# Antibody contacts with a rosid UBA domain protein

A glutamate sits in a loop just beyond a helix, flanked by two leucines. It marks the site examined here on a rosid protein, the nascent polypeptide-associated complex subunit alpha-like UBA domain-containing protein. All structures and binding outcomes below are predictions from modelling, not measurements.

Target sequence: MSSLTAILLDRVLEGKIEGTISSSFWLVLTCTSLVLFGREKELAAVKINAADVDIIANKLELDRKVAERTLREHKGDAVAAIRSLLQ

Starting antibody Fv: VH: DVQLVESGGGLVQPGGSRKLSCAASGFTFSSYGMHWVRQAPEMGLEWVAYIRYDGSTKYYGDTVKGRFTISRDNPKNTLFLQMTSLRSEDTAMYYCARVRRTERFSVGGMDYWGQGTSVTVSS VL: NIMLTQSPSSLAVSAGERVTMSCKSTQSSNTLIQALLTLAWYQQKPGQSPKLLIYWASTRYSGVPDRFTGSGSGTDFTLTINSVQPEDLAVYYCHQDFYPSTFGGGTKLEIK

This is the structural model for those sequences.
Amino acid sequence: MSSLTAILLDRVLEGKIEGTISSSFWLVLTCTSLVLFGREKELAAVKINAADVDIIANKLELDRKVAERTLREHKGDAVAAIRSLLQ
Amino acid sequence: DVQLVESGGGLVQPGGSRKLSCAASGFTFSSYGMHWVRQAPEMGLEWVAYIRYDGSTKYYGDTVKGRFTISRDNPKNTLFLQMTSLRSEDTAMYYCARVRRTERFSVGGMDYWGQGTSVTVSS
Amino acid sequence: NIMLTQSPSSLAVSAGERVTMSCKSTQSSNTLIQALLTLAWYQQKPGQSPKLLIYWASTRYSGVPDRFTGSGSGTDFTLTINSVQPEDLAVYYCHQDFYPSTFGGGTKLEIK
Repeated sequence: MSSLTAILLDRVLEGKIEGTISSSFWLVLTCTSLVLFGREKELAAVKINAADVDIIANKLELDRKVAERTLREHKGDAVAAIRSLLQ
Repeated sequence: DVQLVESGGGLVQPGGSRKLSCAASGFTFSSYGMHWVRQAPEMGLEWVAYIRYDGSTKYYGDTVKGRFTISRDNPKNTLFLQMTSLRSEDTAMYYCARVRRTERFSVGGMDYWGQGTSVTVSS
Repeated sequence: NIMLTQSPSSLAVSAGERVTMSCKSTQSSNTLIQALLTLAWYQQKPGQSPKLLIYWASTRYSGVPDRFTGSGSGTDFTLTINSVQPEDLAVYYCHQDFYPSTFGGGTKLEIK
């Protein structure tokens, strides 16, 4: 384990991996950010019924914002949303 | 131990007013929705009122709407029922009851009840 | 409003017998409320406050004996006591908690 770390450190010091490690780091960060942005965009696009949000929030005694997000996470299907929580 | 203790009942004349209290202990009162439920002598249970844990939402039974007001004082762990324009049909044992919940949300059912306080509306 | 009708209004059985009682609801015009409609069952012994027996139609509350079984969905719900004990003398109520919240009229169980 330590010897593998020492080998990688040597290659970084020789400059051969510095650019590759930096590029791979930025690629991973960019891909992660795009996936998270895509998920938030999909959730924001989910059509929800305000009356259903109120029913969920009142039934479960939840903050309205929490009820709204729960409904979006279940594609606007309030029955699925509540049943998943009550398991 | 969870305890709910109602008080403030007694004899009152028709058209009079009465304020019931429910003292809560043994749990975080401010996290729980609460109900008032009544039972006339030799009769069934009748739901009276509900109040959300933060006091933001209240619901009333049709027979008491406009005459009764549910409220709570969370710092003092106390639930209230203000009754006005009392009628003979309001004669009942009045219970407070706690909505069952997990740490995150209410799951329904009333898991703890007080012993009740009796209100008699009579000339 | 959702109304609950319990039947029978009363019955008497011998200890050890199986008892089934019914709670039927009206339908809600709100499809979400109707899809989520479920019941709790309460036991009230003479001179006592009600106690929760069953929630979500079929789940026993903590400490409730196994002889109590709830079932049903939609508009038709039942409470069954598999082998009635003398201490089961009580009135049994079904309850729903969409607002306005309602109780059934109760079923009185007597032991011969």

Numbering is sequential along each chain. Antibody residues are labelled heavy-chain or light-chain, and unlabelled residues belong to the target. Each round modifies the working design, the best so far, and only improvements carry forward.

## Round 1

Heavy-chain p.Arg52Asn and p.Ser106Trp accompany light-chain p.Asn30Val and p.Phe98Gln. Heavy-chain Arg52 hydrogen-bonds to the Ala57 and Leu62 backbones, heavy-chain Ser106 bonds backbone to backbone with Leu60, and both touch Glu61. Light-chain Asn30 grazes Ile55, and light-chain Phe98 rests on Lys59.

The variant shows greatly reduced predicted binding and no reliable pose. Shortening the arginine or crowding the loop with tryptophan could be responsible.

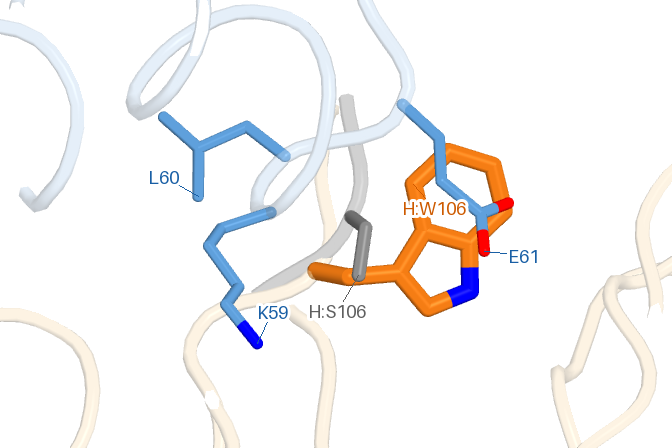
Heavy-chain p.Ser106Trp near Lys59, Leu60 and Glu61, with the old side chain gray, the new orange and target residues blue. Only one of the repeated predictions is pictured each time, with dashes for its possible hydrogen bonds; the text goes by what most predictions agree on, which may be fewer bonds.

## Round 2

The replacements are heavy-chain p.Thr57Ile, p.Phe105Val, p.Ser106Gly and p.Val107Ala. The threonine brushes Asn58, the phenylalanine covers Leu60, Leu62, Leu85 and Leu86, the serine bonds to Leu60, and the valine grazes Leu86.

Together they are predicted to make a better binder, and all are kept. Heavy-chain Val105 still meets Leu60 and Leu62, and heavy-chain Gly106 retains the backbone bond, while light-chain Ile33 loses Ile55. A slimmer CDR-H3 may settle more easily, though no replacement can be credited individually.

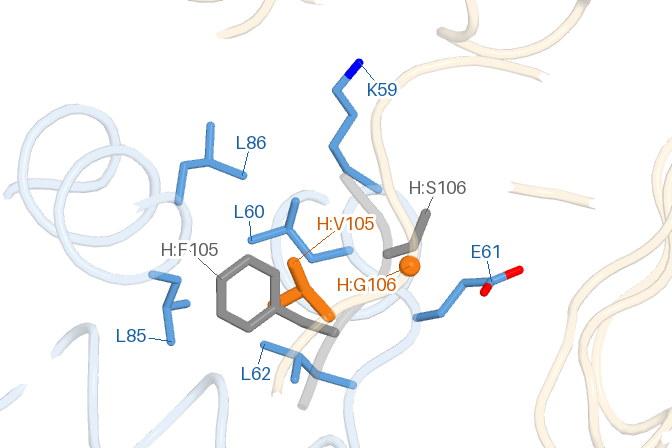
Heavy-chain p.Phe105Val and p.Ser106Gly beside Lys59 to Leu62, Leu85 and Leu86.

## Round 3

Heavy-chain p.Tyr53Trp, p.Tyr59Phe and p.Gly106Thr join light-chain p.Asn30Thr. The original residues respectively lean on Glu61, hydrogen-bond to Asn58, bond to the Leu60 backbone and skim Ile55.

The variant behaves in modelling as a severely compromised binder, with uncertain placement. A branched threonine may disturb the backbone pairing, and phenylalanine lacks the hydroxyl that could bond to Asn58.

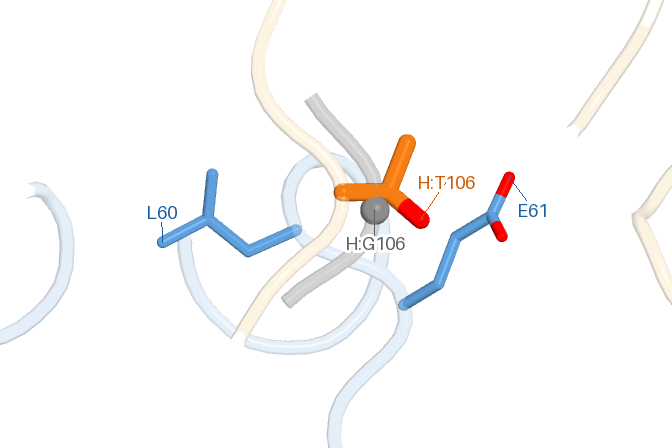
Heavy-chain p.Gly106Thr beside Leu60 and Glu61.

## Round 4

Heavy-chain p.Tyr53Arg and p.Tyr59Gly remove contacts with Glu61 and Asn58 made by aromatic residues. They come with light-chain p.Leu36Phe and p.Phe98Tyr, where the leucine touches Val79 and Ile82 and the phenylalanine touches Lys59.

Predicted binding falls sharply, and no dependable pose emerges. A rigid ring may fit poorly in place of leucine, but the effects cannot be separated.

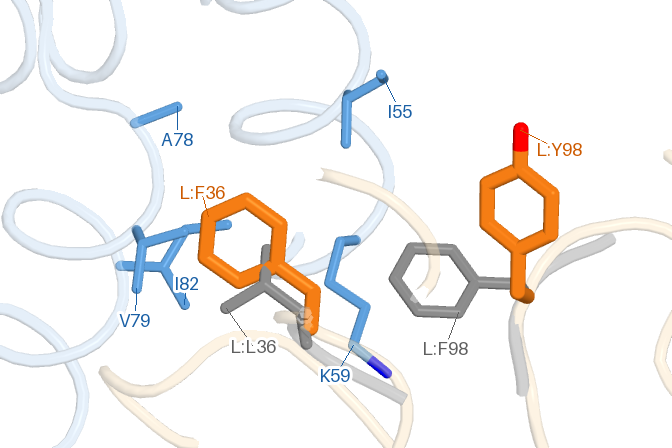
Light-chain p.Leu36Phe and p.Phe98Tyr, laid onto the earlier pose, near Ile55, Lys59, Val79 and Ile82.

## Round 5

Light-chain p.Leu32Ile alters a CDR-L1 residue lying against Asp52, Ile55, Ala78 and Val79.

The replacement is predicted to leave binding essentially unchanged and is not kept. Isoleucine loses only Asp52, while light-chain Ala35 gains packing on Val79 and a backbone hydrogen bond to Arg83. This nonpolar patch apparently accepts either isomer.

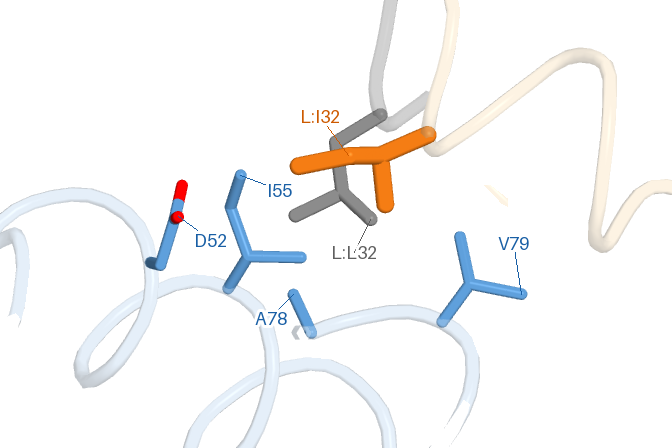
Light-chain p.Leu32Ile among Asp52, Ile55, Ala78 and Val79.

## Round 6

Light-chain p.Leu39Tyr changes a CDR-L1 residue with no steady target contact.

The variant behaves as an improved binder in the model and becomes the working design. The tyrosine makes no steady contact either. However, heavy-chain Arg52 and Arg101 gain hydrogen bonds to the Ala57 and Glu61 backbones respectively, and heavy-chain Ile57 packs against Asn58. Heavy-chain Tyr59 loses its Asn58 bond, light-chain Leu32 loses Asp52, and light-chain Leu36 loses Val79. The benefit is probably indirect, through repositioned loops.

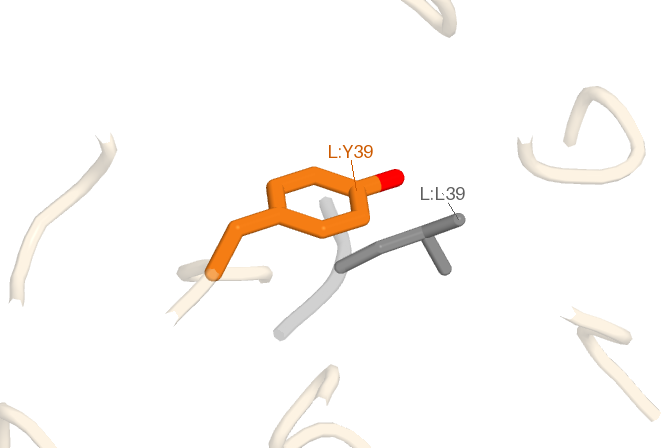
Light-chain p.Leu39Tyr, with no target residue close enough to draw.

## Round 7

Heavy-chain p.Tyr53Val and p.Ala107Gly accompany light-chain p.Leu36Ile and p.Tyr99Arg. Heavy-chain Tyr53 rests on Glu61, and heavy-chain Ala107 grazes Leu60 and Leu86. Light-chain Leu36 now nestles among Ile55, Lys59, Leu60 and Ile82, with a backbone hydrogen bond to Lys59, which light-chain Tyr99 brushes.

The variant shows much weaker predicted binding and cannot be placed reliably. Altered branching in that niche, or a positive charge near Lys59, might contribute.

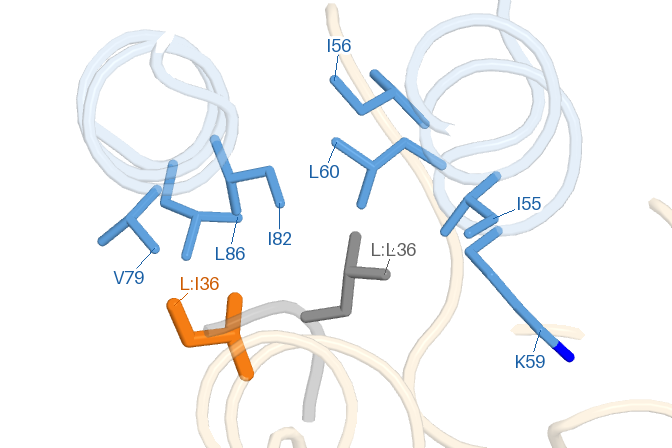
Light-chain p.Leu36Ile near Ile55, Lys59, Leu60 and Ile82.

## Round 8

Light-chain p.Leu37Ile replaces another CDR-L1 residue lacking steady target contact.

It is predicted to give a better binder and is retained. Isoleucine also stays clear of the target, so contacts do not explain the gain. Its branching may steady the loop.

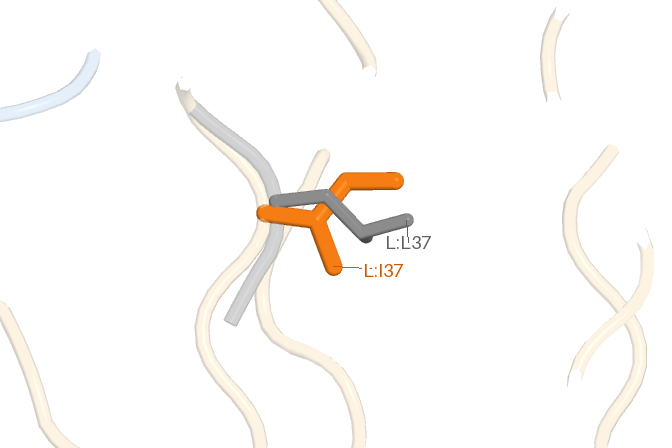
Light-chain p.Leu37Ile, with no target residue within drawing range.

## Round 9

Light-chain p.Leu36Tyr changes the leucine that fits among Ile55, Lys59, Leu60 and Ile82.

The modelled variant behaves as a badly compromised binder with no trustworthy pose. This single replacement suggests that the niche cannot take a large, polar-tipped ring. The phenylalanine and isoleucine results, though confounded, also fit a preference for leucine's shape.

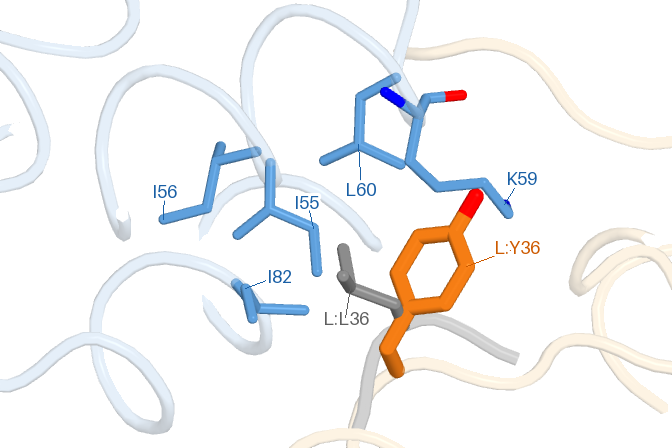
Light-chain p.Leu36Tyr, laid onto the earlier pose, near Ile55, Lys59, Leu60 and Ile82.

## Round 10

Heavy-chain p.Ile57Thr, p.Val105Phe and p.Gly106Ser, with light-chain p.Ile37Leu, restore starting residues. Heavy-chain Ile57 touches Asn58, heavy-chain Val105 meets Leu60, Leu62 and Leu85, and heavy-chain Gly106 bonds to Leu60. Light-chain Ile37 has no steady contact.

The variant shows reduced predicted binding. Threonine and serine add hydrogen bonds to Asn58 and Glu61 respectively, but phenylalanine packs only on Leu85 and Leu86. Light-chain Leu36 loses its Lys59 bond, and light-chain Thr38 and Trp56 lose Leu86. The new bonds seemingly cannot offset a poorer overall fit.

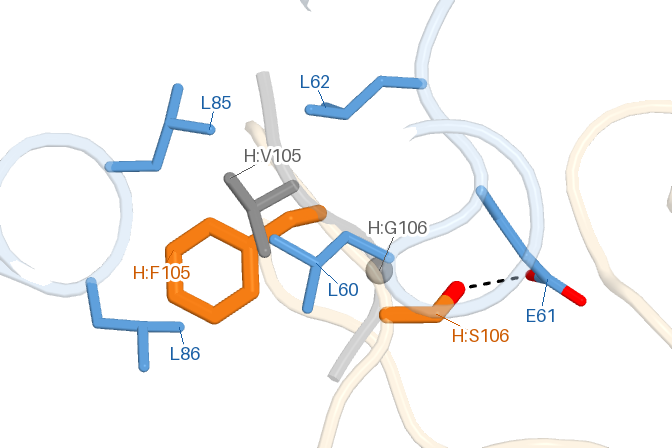
Heavy-chain p.Val105Phe and p.Gly106Ser beside Leu60 to Leu62, Leu85 and Leu86.

## Round 11

Heavy-chain p.Val105Gly removes the side chain lying against Leu60, Leu62 and Leu85.

It is predicted to leave a far poorer binder. Glycine only skims Leu62, and the Leu60 backbone bond shifts from heavy-chain Gly106 to heavy-chain Ala107. Heavy-chain Arg101 loses its Glu61 salt bridge, and light-chain Leu36 loses Leu60. Valine probably both covers the leucines and holds CDR-H3 in register.

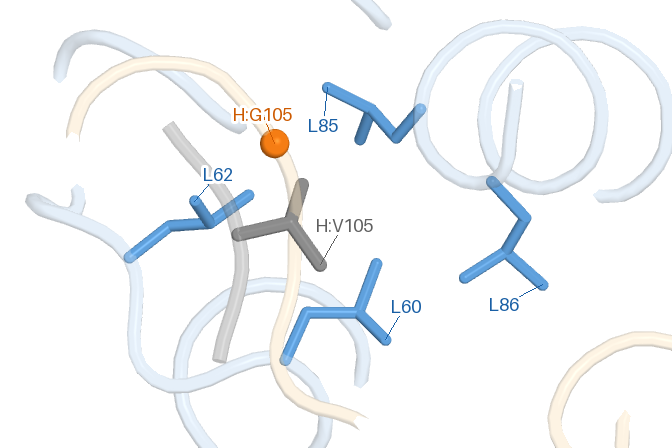
Heavy-chain p.Val105Gly facing Leu60, Leu62, Leu85 and Leu86.

## Round 12

Heavy-chain p.Tyr53Trp, now alone, enlarges the CDR-H2 ring resting on Glu61.

The variant behaves in modelling much like the working design and is set aside. Tryptophan keeps the contact, so either ring seems adequate, and this replacement is unlikely to explain round 3 by itself.

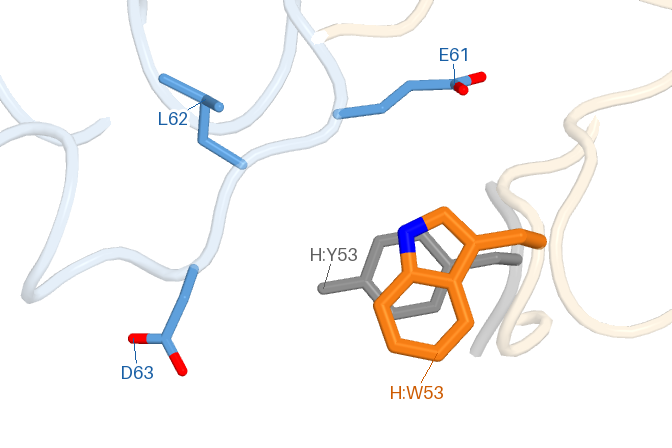
Heavy-chain p.Tyr53Trp beside Glu61, Leu62 and Asp63.

## Round 13

Light-chain p.Ala35Ser adds a hydroxyl to a residue touching Val79 and Ile82.

The variant shows greatly reduced predicted binding. Both contacts persist, so lost packing is no explanation. Burying a polar group against nonpolar side chains may be the cost.

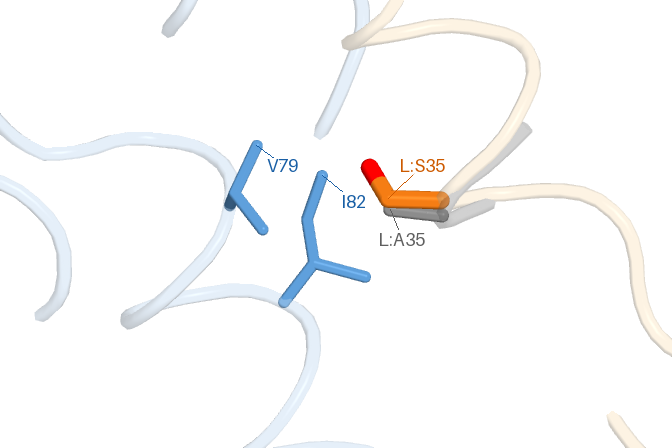
Light-chain p.Ala35Ser against Val79 and Ile82.

## Round 14

Heavy-chain p.Arg101Asn replaces the CDR-H3 arginine that forms a salt bridge with Glu61.

Binding is predicted to stay about the same, and the arginine remains. Asparagine hardly reaches Glu61, but heavy-chain Arg52 now packs against it, perhaps compensating.

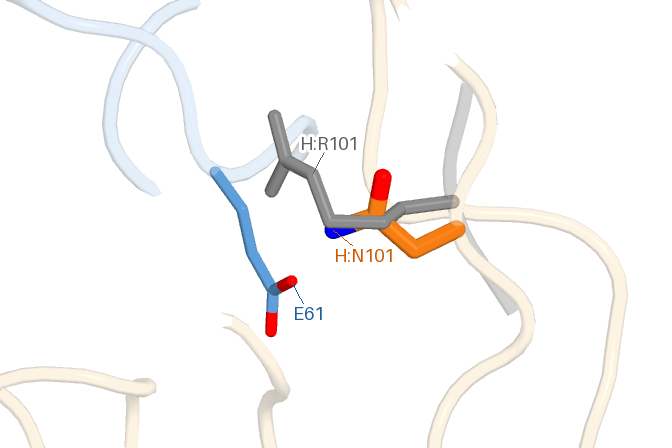
Heavy-chain p.Arg101Asn near Glu61.

## Round 15

Heavy-chain p.Tyr32Gly and p.Arg52Ser join light-chain p.Thr38Ala and p.Asp97Tyr. The original residues respectively graze Glu61, bond to the Ala57 and Leu62 backbones, touch Leu86 and form a salt bridge with Lys59.

The variant behaves as a heavily compromised binder in the model, without a credible pose. Losing the arginine's reach, as in round 1, or the charge pairing could be responsible.

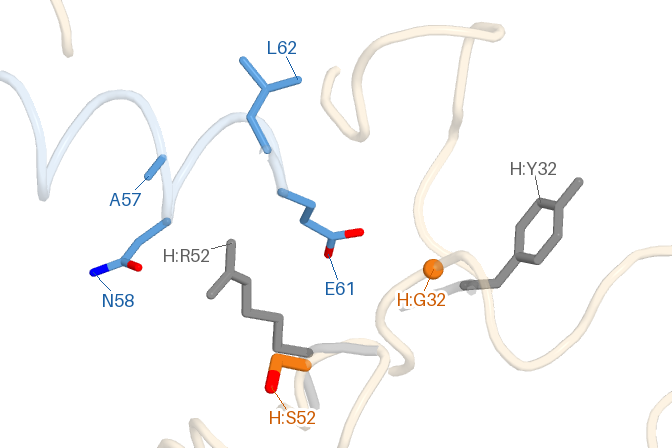
Heavy-chain p.Arg52Ser and p.Tyr32Gly near Ala57, Asn58, Glu61 and Leu62.

## What the target wants

The best design combines the replacements of rounds 2, 6 and 8 and is predicted to bind far better than the start.

Final sequence: VH: DVQLVESGGGLVQPGGSRKLSCAASGFTFSSYGMHWVRQAPEMGLEWVAYIRYDGSIKYYGDTVKGRFTISRDNPKNTLFLQMTSLRSEDTAMYYCARVRRTERVGAGGMDYWGQGTSVTVSS VL: NIMLTQSPSSLAVSAGERVTMSCKSTQSSNTLIQALITYAWYQQKPGQSPKLLIYWASTRYSGVPDRFTGSGSGTDFTLTINSVQPEDLAVYYCHQDFYPSTFGGGTKLEIK

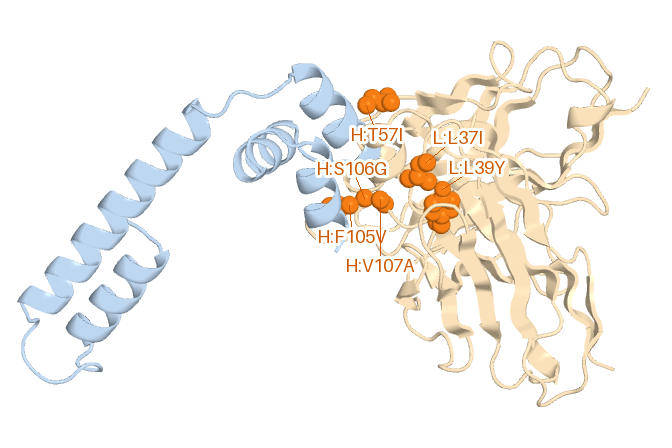
The final complex, with the target pale blue, the binder pale orange and side chains differing from the start as orange spheres.

The predictions favor well-fitted nonpolar side chains: heavy-chain Val105 against Leu60, Leu62 and Leu85, light-chain Leu36 between Ile55, Leu60 and Ile82, and light-chain Ala35 against Val79 and Ile82. Light-chain position 32 accepts leucine or isoleucine, while light-chain Tyr39 and Ile37 appear to help indirectly.

Around the target's loop, the favored design uses heavy-chain Gly106 and Arg52 for backbone hydrogen bonds and light-chain Asp97 to pair with Lys59, although none is tested alone. Glu61 takes a hydrogen bond from heavy-chain Tyr50 and either tyrosine or tryptophan at heavy-chain position 53, and its salt bridge to heavy-chain Arg101 seems dispensable.

The clearest things to avoid, according to the predictions, are glycine at heavy-chain position 105, tyrosine at light-chain position 36 and serine at light-chain position 35.